The target was a transporter from Hyphomicrobiales.

Target sequence: MSRYTVQITNGTTTDDEGTIGYDRPLRTFFLQAFPDPETDECALWLGAFLEEYPTLESIIEAARTQGYEVRGLTKEMMLAMLKEAGPPHPPSLGERLGIVR

Starting antibody Fv, numbered sequentially along each chain: VH: DVQLQESGPSLVKPSQTLSLTCSVTGDFDLVTGWSWIRKFPGNRLEYMGYVFLLGTTYYNPSLKSRISITRDTSKNQYYLDLNSVTTEDTATYYCANYFLEYWGQGTLVTVSA VL: DIVLTQSPATLSVTPGNSVSLSCRASQSVGSSLHWYQQKSHESPRLLIKYASNLASGIPSRFRGRGRGTRFRLSINSVETEDFGMYFCQQGYSTNWTFGGGTKLEIK

Computed backbone of the complex, before any changes:
């Protein structure tokens, strides 16, 4: 699982310790920012579900729709995450049998 | 800070392809993508589409059969091609970053015989 | 497509007075509604991001509010450099759309 530090802004406040990466077991990009130190939850948390964000563009657009802009994402980071994402895994047995959605 | 400048012909004949270039200078921290927008006579703005750095595109469905947005990252240039133009494509064309916060100065393109 | 309806089409004001501009969306856009200013012979300038967040370098006399389908842009004590066109834009759907604009002119 790759993780890269990026800047996440909501237009007024920037989290310089935002995290973007690819989760291989879930086959999704993920994005986390604005942690609440009292609850250990993040105000922005995308990519918690199977195949939720299969492309880098889809998670960037989802963040923007929620009012968050991803900044500081370099070409090297993008290529590294795309290499980790690679060819899609075959569907699991549960997915082929319709038990897991 | 990022600066953008549109360039290309100011006059295009009907049925031809309109081709514009956006040249980008300055801070590259804004590398997610680049957009094209046009403003018609009468102050109507239309979002045309974008290209991400790695080549993925989105096109306004009203233009999808005619539009192509491409890039050359080695030159920091982004391109708009609009095929089969008519006089209804006369507009001022802008390039902007994906978040529409930095805009070029705009270039008026007139489509007439 | 999400249609954005701006009103009034034209707003005449004496400098020093305050104004409020309206943008209504045909369906909810959450807070993904942005405001732009365009003066004659200039490019659009981002004023307000995400309904209420002032863009960098924009004077504090500009304020945005709203959520869902109803949004307003307020200018407190209008200055002579504020005259021009004002557009709202939604970024919620994949097909981003602009409102038809409000012209702010000197009374």

All structures and binding effects described here were computed, not measured.

Round 1 combined light Y50H and light Q89R. Tyr50, in CDR-L2, lay against target Gly67 and Glu69 and hydrogen-bonded to the latter, while Gln89 had no stable contact. The pair was predicted to weaken binding. The variant could not be placed reliably, so loss of the tyrosine's bond was only a possible cause.

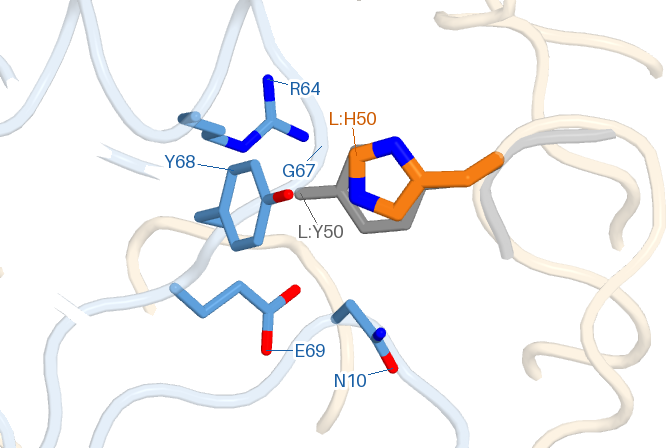
Light Y50H overlaid on the earlier pose near target Gly67 and Glu69, with the old side chain gray, the new one orange and target residues blue. Dashes in these pictures mark polar contacts in a single prediction; a bond that most other predictions lack is treated as absent in the text.

Round 2 made heavy Y58H and E101D. Tyr58 had no lasting contact; Glu101, in CDR-H3, formed a salt bridge with target Arg71 but sat near the like-charged Glu69. These mutations were predicted to boost binding greatly and became the running best. The shorter Asp101 kept the bridge without crowding Glu69, plausibly easing repulsion, while His58 stayed off the target. Hydrogen bonds also appeared from heavy Tyr50 to target Glu61 and from light Asn53 to target Thr12.

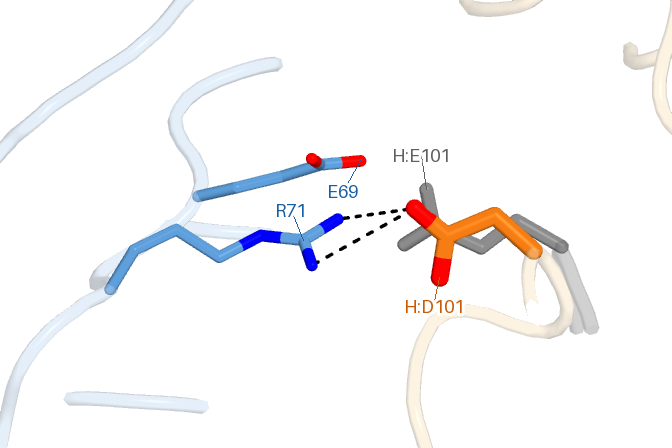
Heavy E101D beside target Glu69 and Arg71.

Heavy T32S and F99I followed in round 3. Thr32 grazed target Ile60, Leu73 and Met78, and Phe99 rested against target Arg64, Glu69 and Arg71. Binding was predicted to weaken sharply. No dependable pose emerged, though isoleucine may have been a poor substitute for a flat ring among those long side chains.

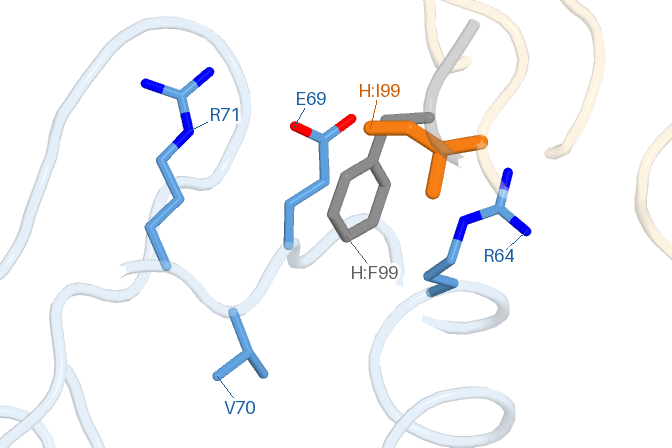
Heavy F99I with target Arg64, Glu69, Val70 and Arg71.

Round 4 altered CDR-H2 with heavy Y50N and F52N, replacing the hydrogen-bond partner of target Glu61 and a ring lying against target Glu57. Predicted binding was about unchanged, and the running best stood. Asn50 lost contact and Asn52 only brushed Glu57. The pose shifted, and new contacts, including heavy Thr32 with target Leu56 and heavy Tyr98 with Glu57, may have offset the losses along CDR-H2.

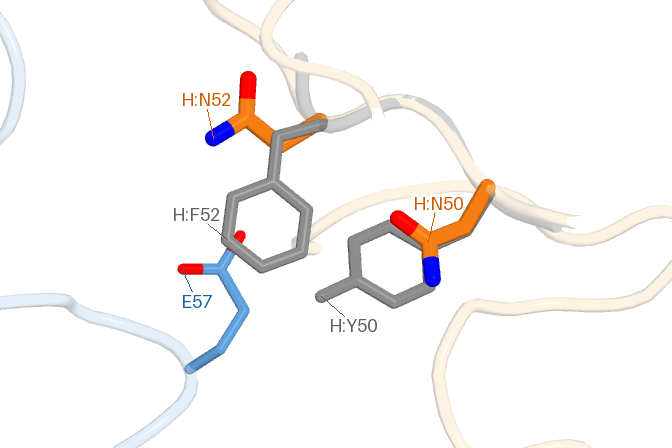
Heavy F52N and Y50N near target Glu57, with the old binder overlaid on the new pose.

In round 5, heavy F99Y added a hydroxyl to the ring lying against target Arg64, Glu69 and Arg71. This single mutation was predicted to strengthen binding and was carried forward. Tyr99 kept those contacts and hydrogen-bonded to the backbone of target Val70, suggesting that the hydroxyl anchored the ring to the target's strand.

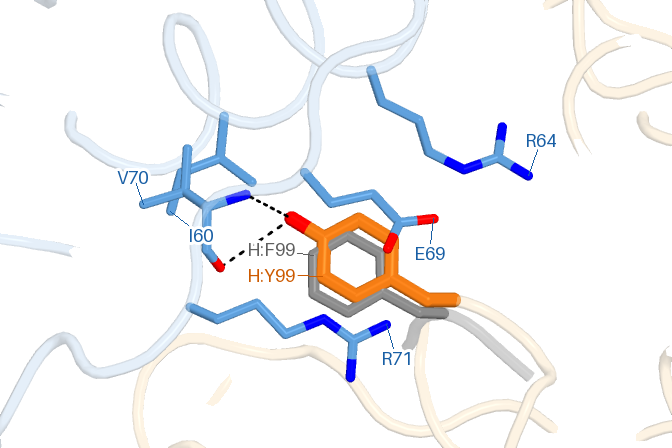
Heavy F99Y among target Ile60, Arg64, Glu69, Val70 and Arg71.

Round 6 brought together heavy Y50G, heavy L54I and light S32R. Tyr50 bonded to target Glu61, Leu54 nestled against target Leu56, Met78 and Leu82, and Ser32 skimmed target Arg64 and Thr65. The set was predicted to diminish binding. Gly50 made no stable contact, Ile54 met target Lys75, Met78 and Leu79, and Arg32 formed a salt bridge with Glu61. The pose moved, separating heavy Tyr98 from Arg64 and heavy Tyr99 from target Glu69, which perhaps cost more than the bridge supplied.

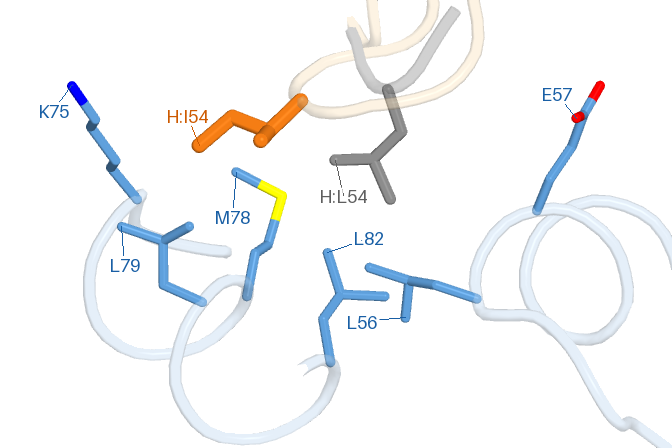
Heavy L54I with target Leu56, Glu57, Lys75, Met78, Leu79 and Leu82.

Round 7 tested heavy L30E and Y98V. Leu30, in CDR-H1, scarcely reached target Leu73, whereas Tyr98, in CDR-H3, leaned on target Ile60 and Arg64. The pair was predicted to weaken binding substantially. Glu30 reached target Arg71 and Gly72, but Val98 lost contact and heavy Asp101 came near target Glu69. Losing the ring's coverage of the helix was a likely contributor.

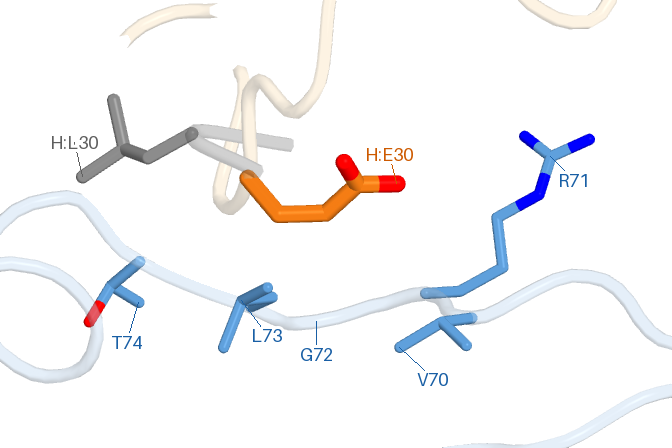
Heavy L30E beside target Val70 through Thr74, with the old binder overlaid on the new pose.

Round 8 comprised heavy L30T, heavy T32V and light W96L. Leu30 grazed target Leu73, Thr32 had no steady contact in the running best, and Trp96 lay against target Arg64. Together they were predicted to boost binding, and all were kept. Thr30 settled against target Gly72 and Val32 against target Ile60 and Leu73. Leu96 only brushed Arg64, which gained a hydrogen bond to the backbone of light Ser93. Valine's nonpolar surface probably suited its neighbors, although its contribution was not isolated.

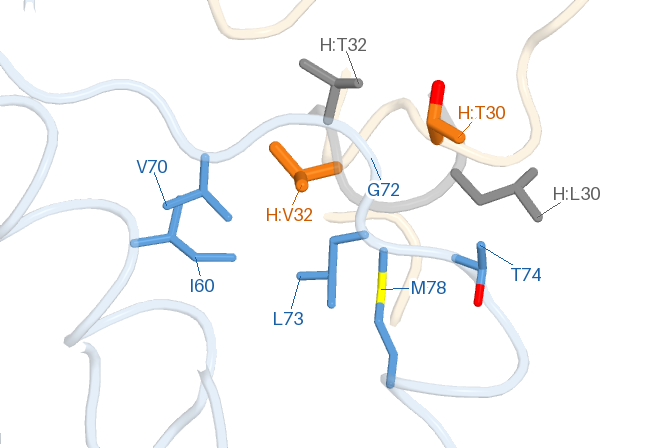
Heavy L30T and T32V near target Ile60, Gly72 and Leu73, with the old binder overlaid on the new pose.

Heavy V32P and light Y92G made up round 9. Val32 touched target Ile60 and Leu73, and Tyr92 skimmed target Thr65. With predicted binding essentially level, neither was adopted. Pro32 retained only Ile60, and Gly92 still skimmed Thr65. A new backbone hydrogen bond between heavy Thr30 and target Gly72, plus contact between heavy Leu54 and target Leu79, may have compensated.

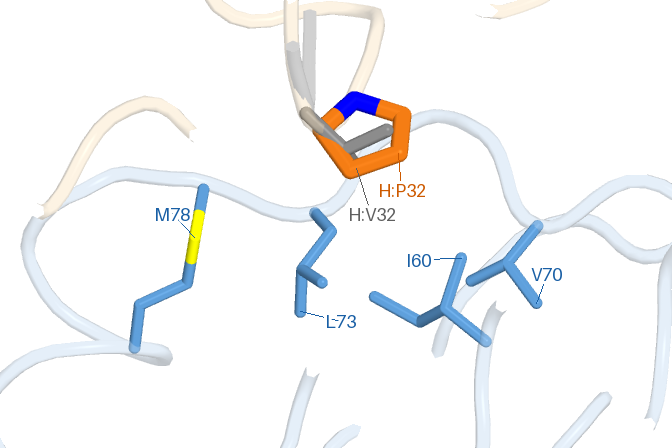
Heavy V32P with target Ile60, Val70, Leu73 and Met78.

Round 10 paired heavy T56I with Y98Q. Thr56 rested on target Glu57; Tyr98 covered target Ile60 and Arg64 and hydrogen-bonded to target Glu61 and Arg64. The change was predicted to diminish binding severely. Ile56 still met Glu57, but Gln98 merely grazed Ile60. As in round 7, this pointed to the lost tyrosine, though both rounds included another mutation.

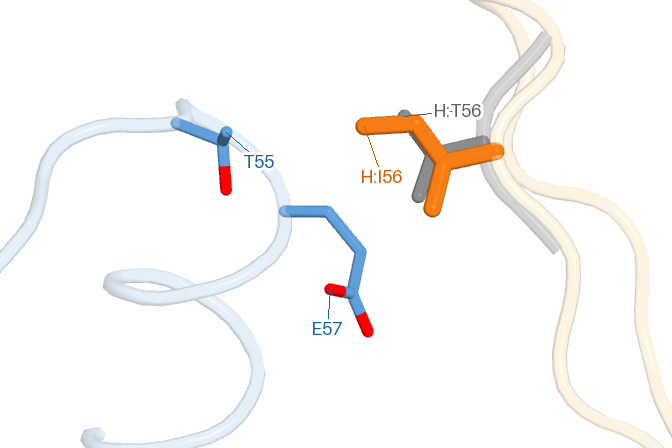
Heavy T56I beside target Thr55 and Glu57.

In round 11, heavy Y102H and light L96D replaced residues in faint contact with target Arg71 and Arg64, respectively. Binding was predicted to stay much the same, leaving the running best in place. His102 lost contact, while Asp96 formed a salt bridge with Arg64. That arginine gave up hydrogen bonds to heavy Tyr98 and the backbones of light Gly91 and Ser93, so the bridge seemingly just replaced existing interactions.

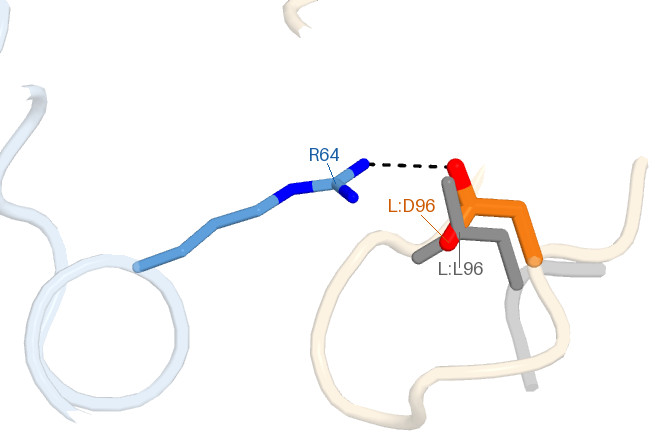
Light L96D next to target Arg64.

Round 12 introduced heavy L54M and Y99M. Leu54 touched target Met78 and Leu82, while Tyr99 lay across target Arg64, Glu69 and Arg71 and bonded to the Val70 backbone. The mutations were predicted to weaken binding markedly. The modelled pose was too uncertain to interpret, but methionine at 99 would offer neither a ring nor a hydroxyl.

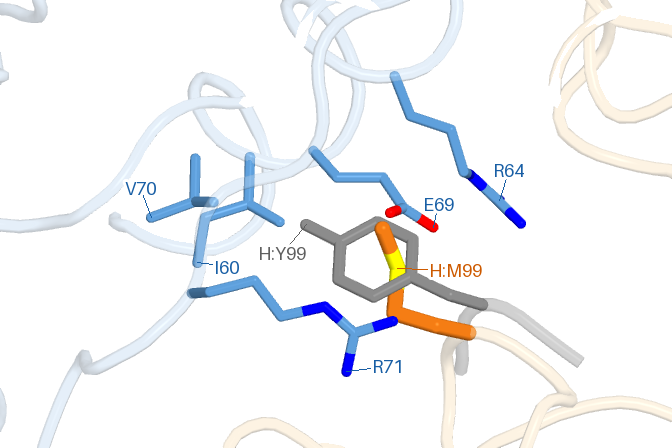
Heavy Y99M among target Ile60, Arg64, Glu69, Val70 and Arg71.

Round 13 combined heavy T56G and light G91S. Thr56 sat against target Glu57, and the Gly91 backbone hydrogen-bonded to target Arg64. The pair was predicted to strengthen binding and became the running best. Gly56 bonded to Glu57 through its backbone, heavy Leu54 reached target Leu56, and light Leu96 closed on Arg64. Ser91 only brushed Arg64 and target Thr65, and the arginine's bonds to light residues 91 and 93 disappeared. Removing the threonine side chain may have let CDR-H2 sit closer.

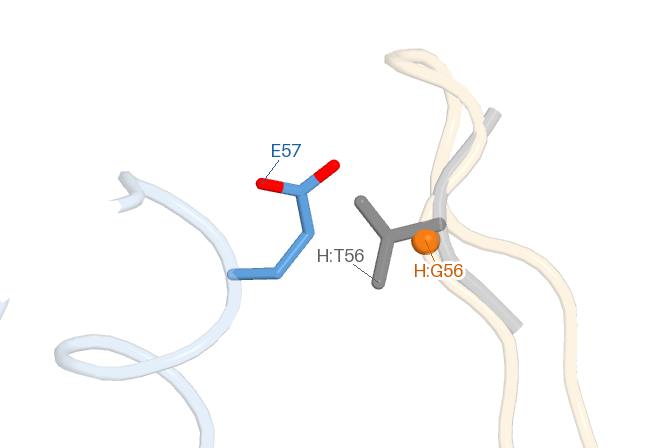
Heavy T56G beside target Glu57, with the old binder overlaid on the new pose.

Heavy D29Q and F52H were tried in round 14. Asp29 shared a backbone-to-backbone hydrogen bond with target Lys75, and Phe52 lay against target Glu57 and Ile60. Binding was predicted to diminish greatly. No trustworthy pose was available to explain why, and since Phe52 had been replaced in round 4 with little net effect, its loss could not simply be blamed.

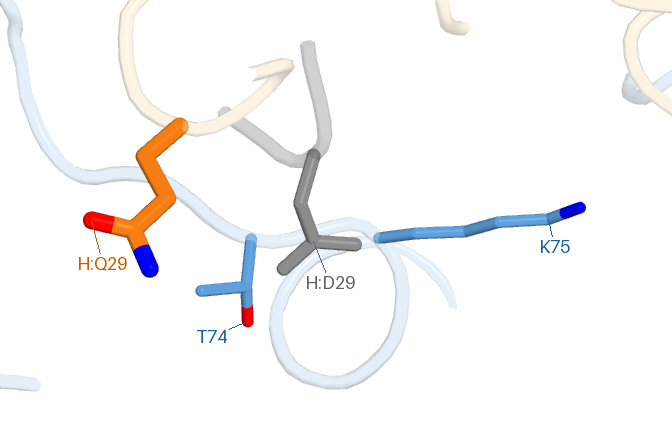
Heavy D29Q overlaid on the earlier pose near target Thr74 and Lys75.

Round 15 made heavy Y99D alone, replacing the ring that spanned target Arg64, Glu69, Val70 and Arg71 and bonded to the Val70 backbone. It was predicted to weaken binding drastically. Asp99 touched only Glu69, heavy Asp101 also came near that glutamate, and heavy Leu54 left target Met78. Lost ring contacts and repulsion among the acids were the likely causes.

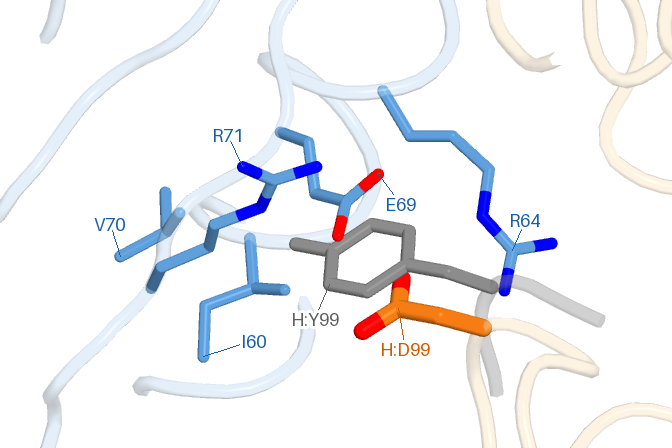
Heavy Y99D with target Ile60, Arg64, Glu69, Val70 and Arg71.

The best design overall came from round 13 and carried heavy L30T, T32V, T56G, Y58H, F99Y and E101D with light G91S and W96L. Its interface was modelled with confidence, and it was predicted to bind far more strongly than the starting antibody.

Final sequences: VH: DVQLQESGPSLVKPSQTLSLTCSVTGDFDTVVGWSWIRKFPGNRLEYMGYVFLLGGTHYNPSLKSRISITRDTSKNQYYLDLNSVTTEDTATYYCANYYLDYWGQGTLVTVSA VL: DIVLTQSPATLSVTPGNSVSLSCRASQSVGSSLHWYQQKSHESPRLLIKYASNLASGIPSRFRGRGRGTRFRLSINSVETEDFGMYFCQQSYSTNLTFGGGTKLEIK

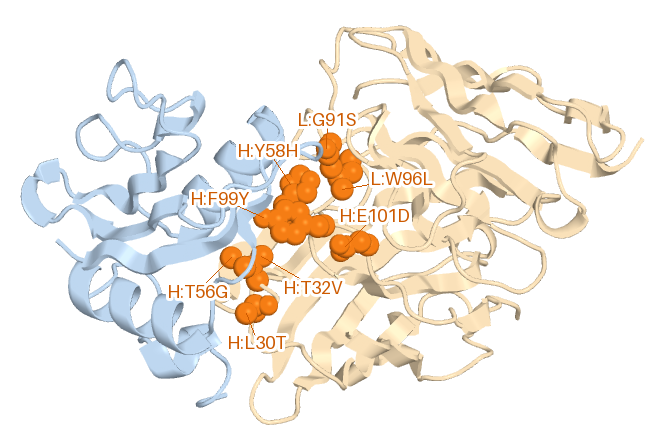
The final complex, with the target pale blue, the binder pale orange and side chains that differ from the start shown as orange spheres.

The predictions favored an interface centered on two heavy-chain tyrosines: Tyr98 against target Ile60, Glu61 and Arg64, and Tyr99 across Arg64 and the Glu69–Arg71 strand, bonding to the Val70 backbone. Beside them, they favored a short acid at heavy 101 for target Arg71, with light Lys49 and Tyr50 engaging target Glu69. Nonpolar side chains at heavy 32, 53 and 54 covered the target's Leu56, Ile60, Leu73, Met78 and Leu82. Threonine at heavy 30 met the target's Gly72 loop, and glycine at heavy 56 offered its backbone to target Glu57, although both arrived alongside other mutations.

The predictions argued against removing the ring at heavy 98 or 99 and against crowding target Glu69 with acids. Added salt bridges to target Glu61 or Arg64 brought no predicted gain in variants that also gave up established contacts.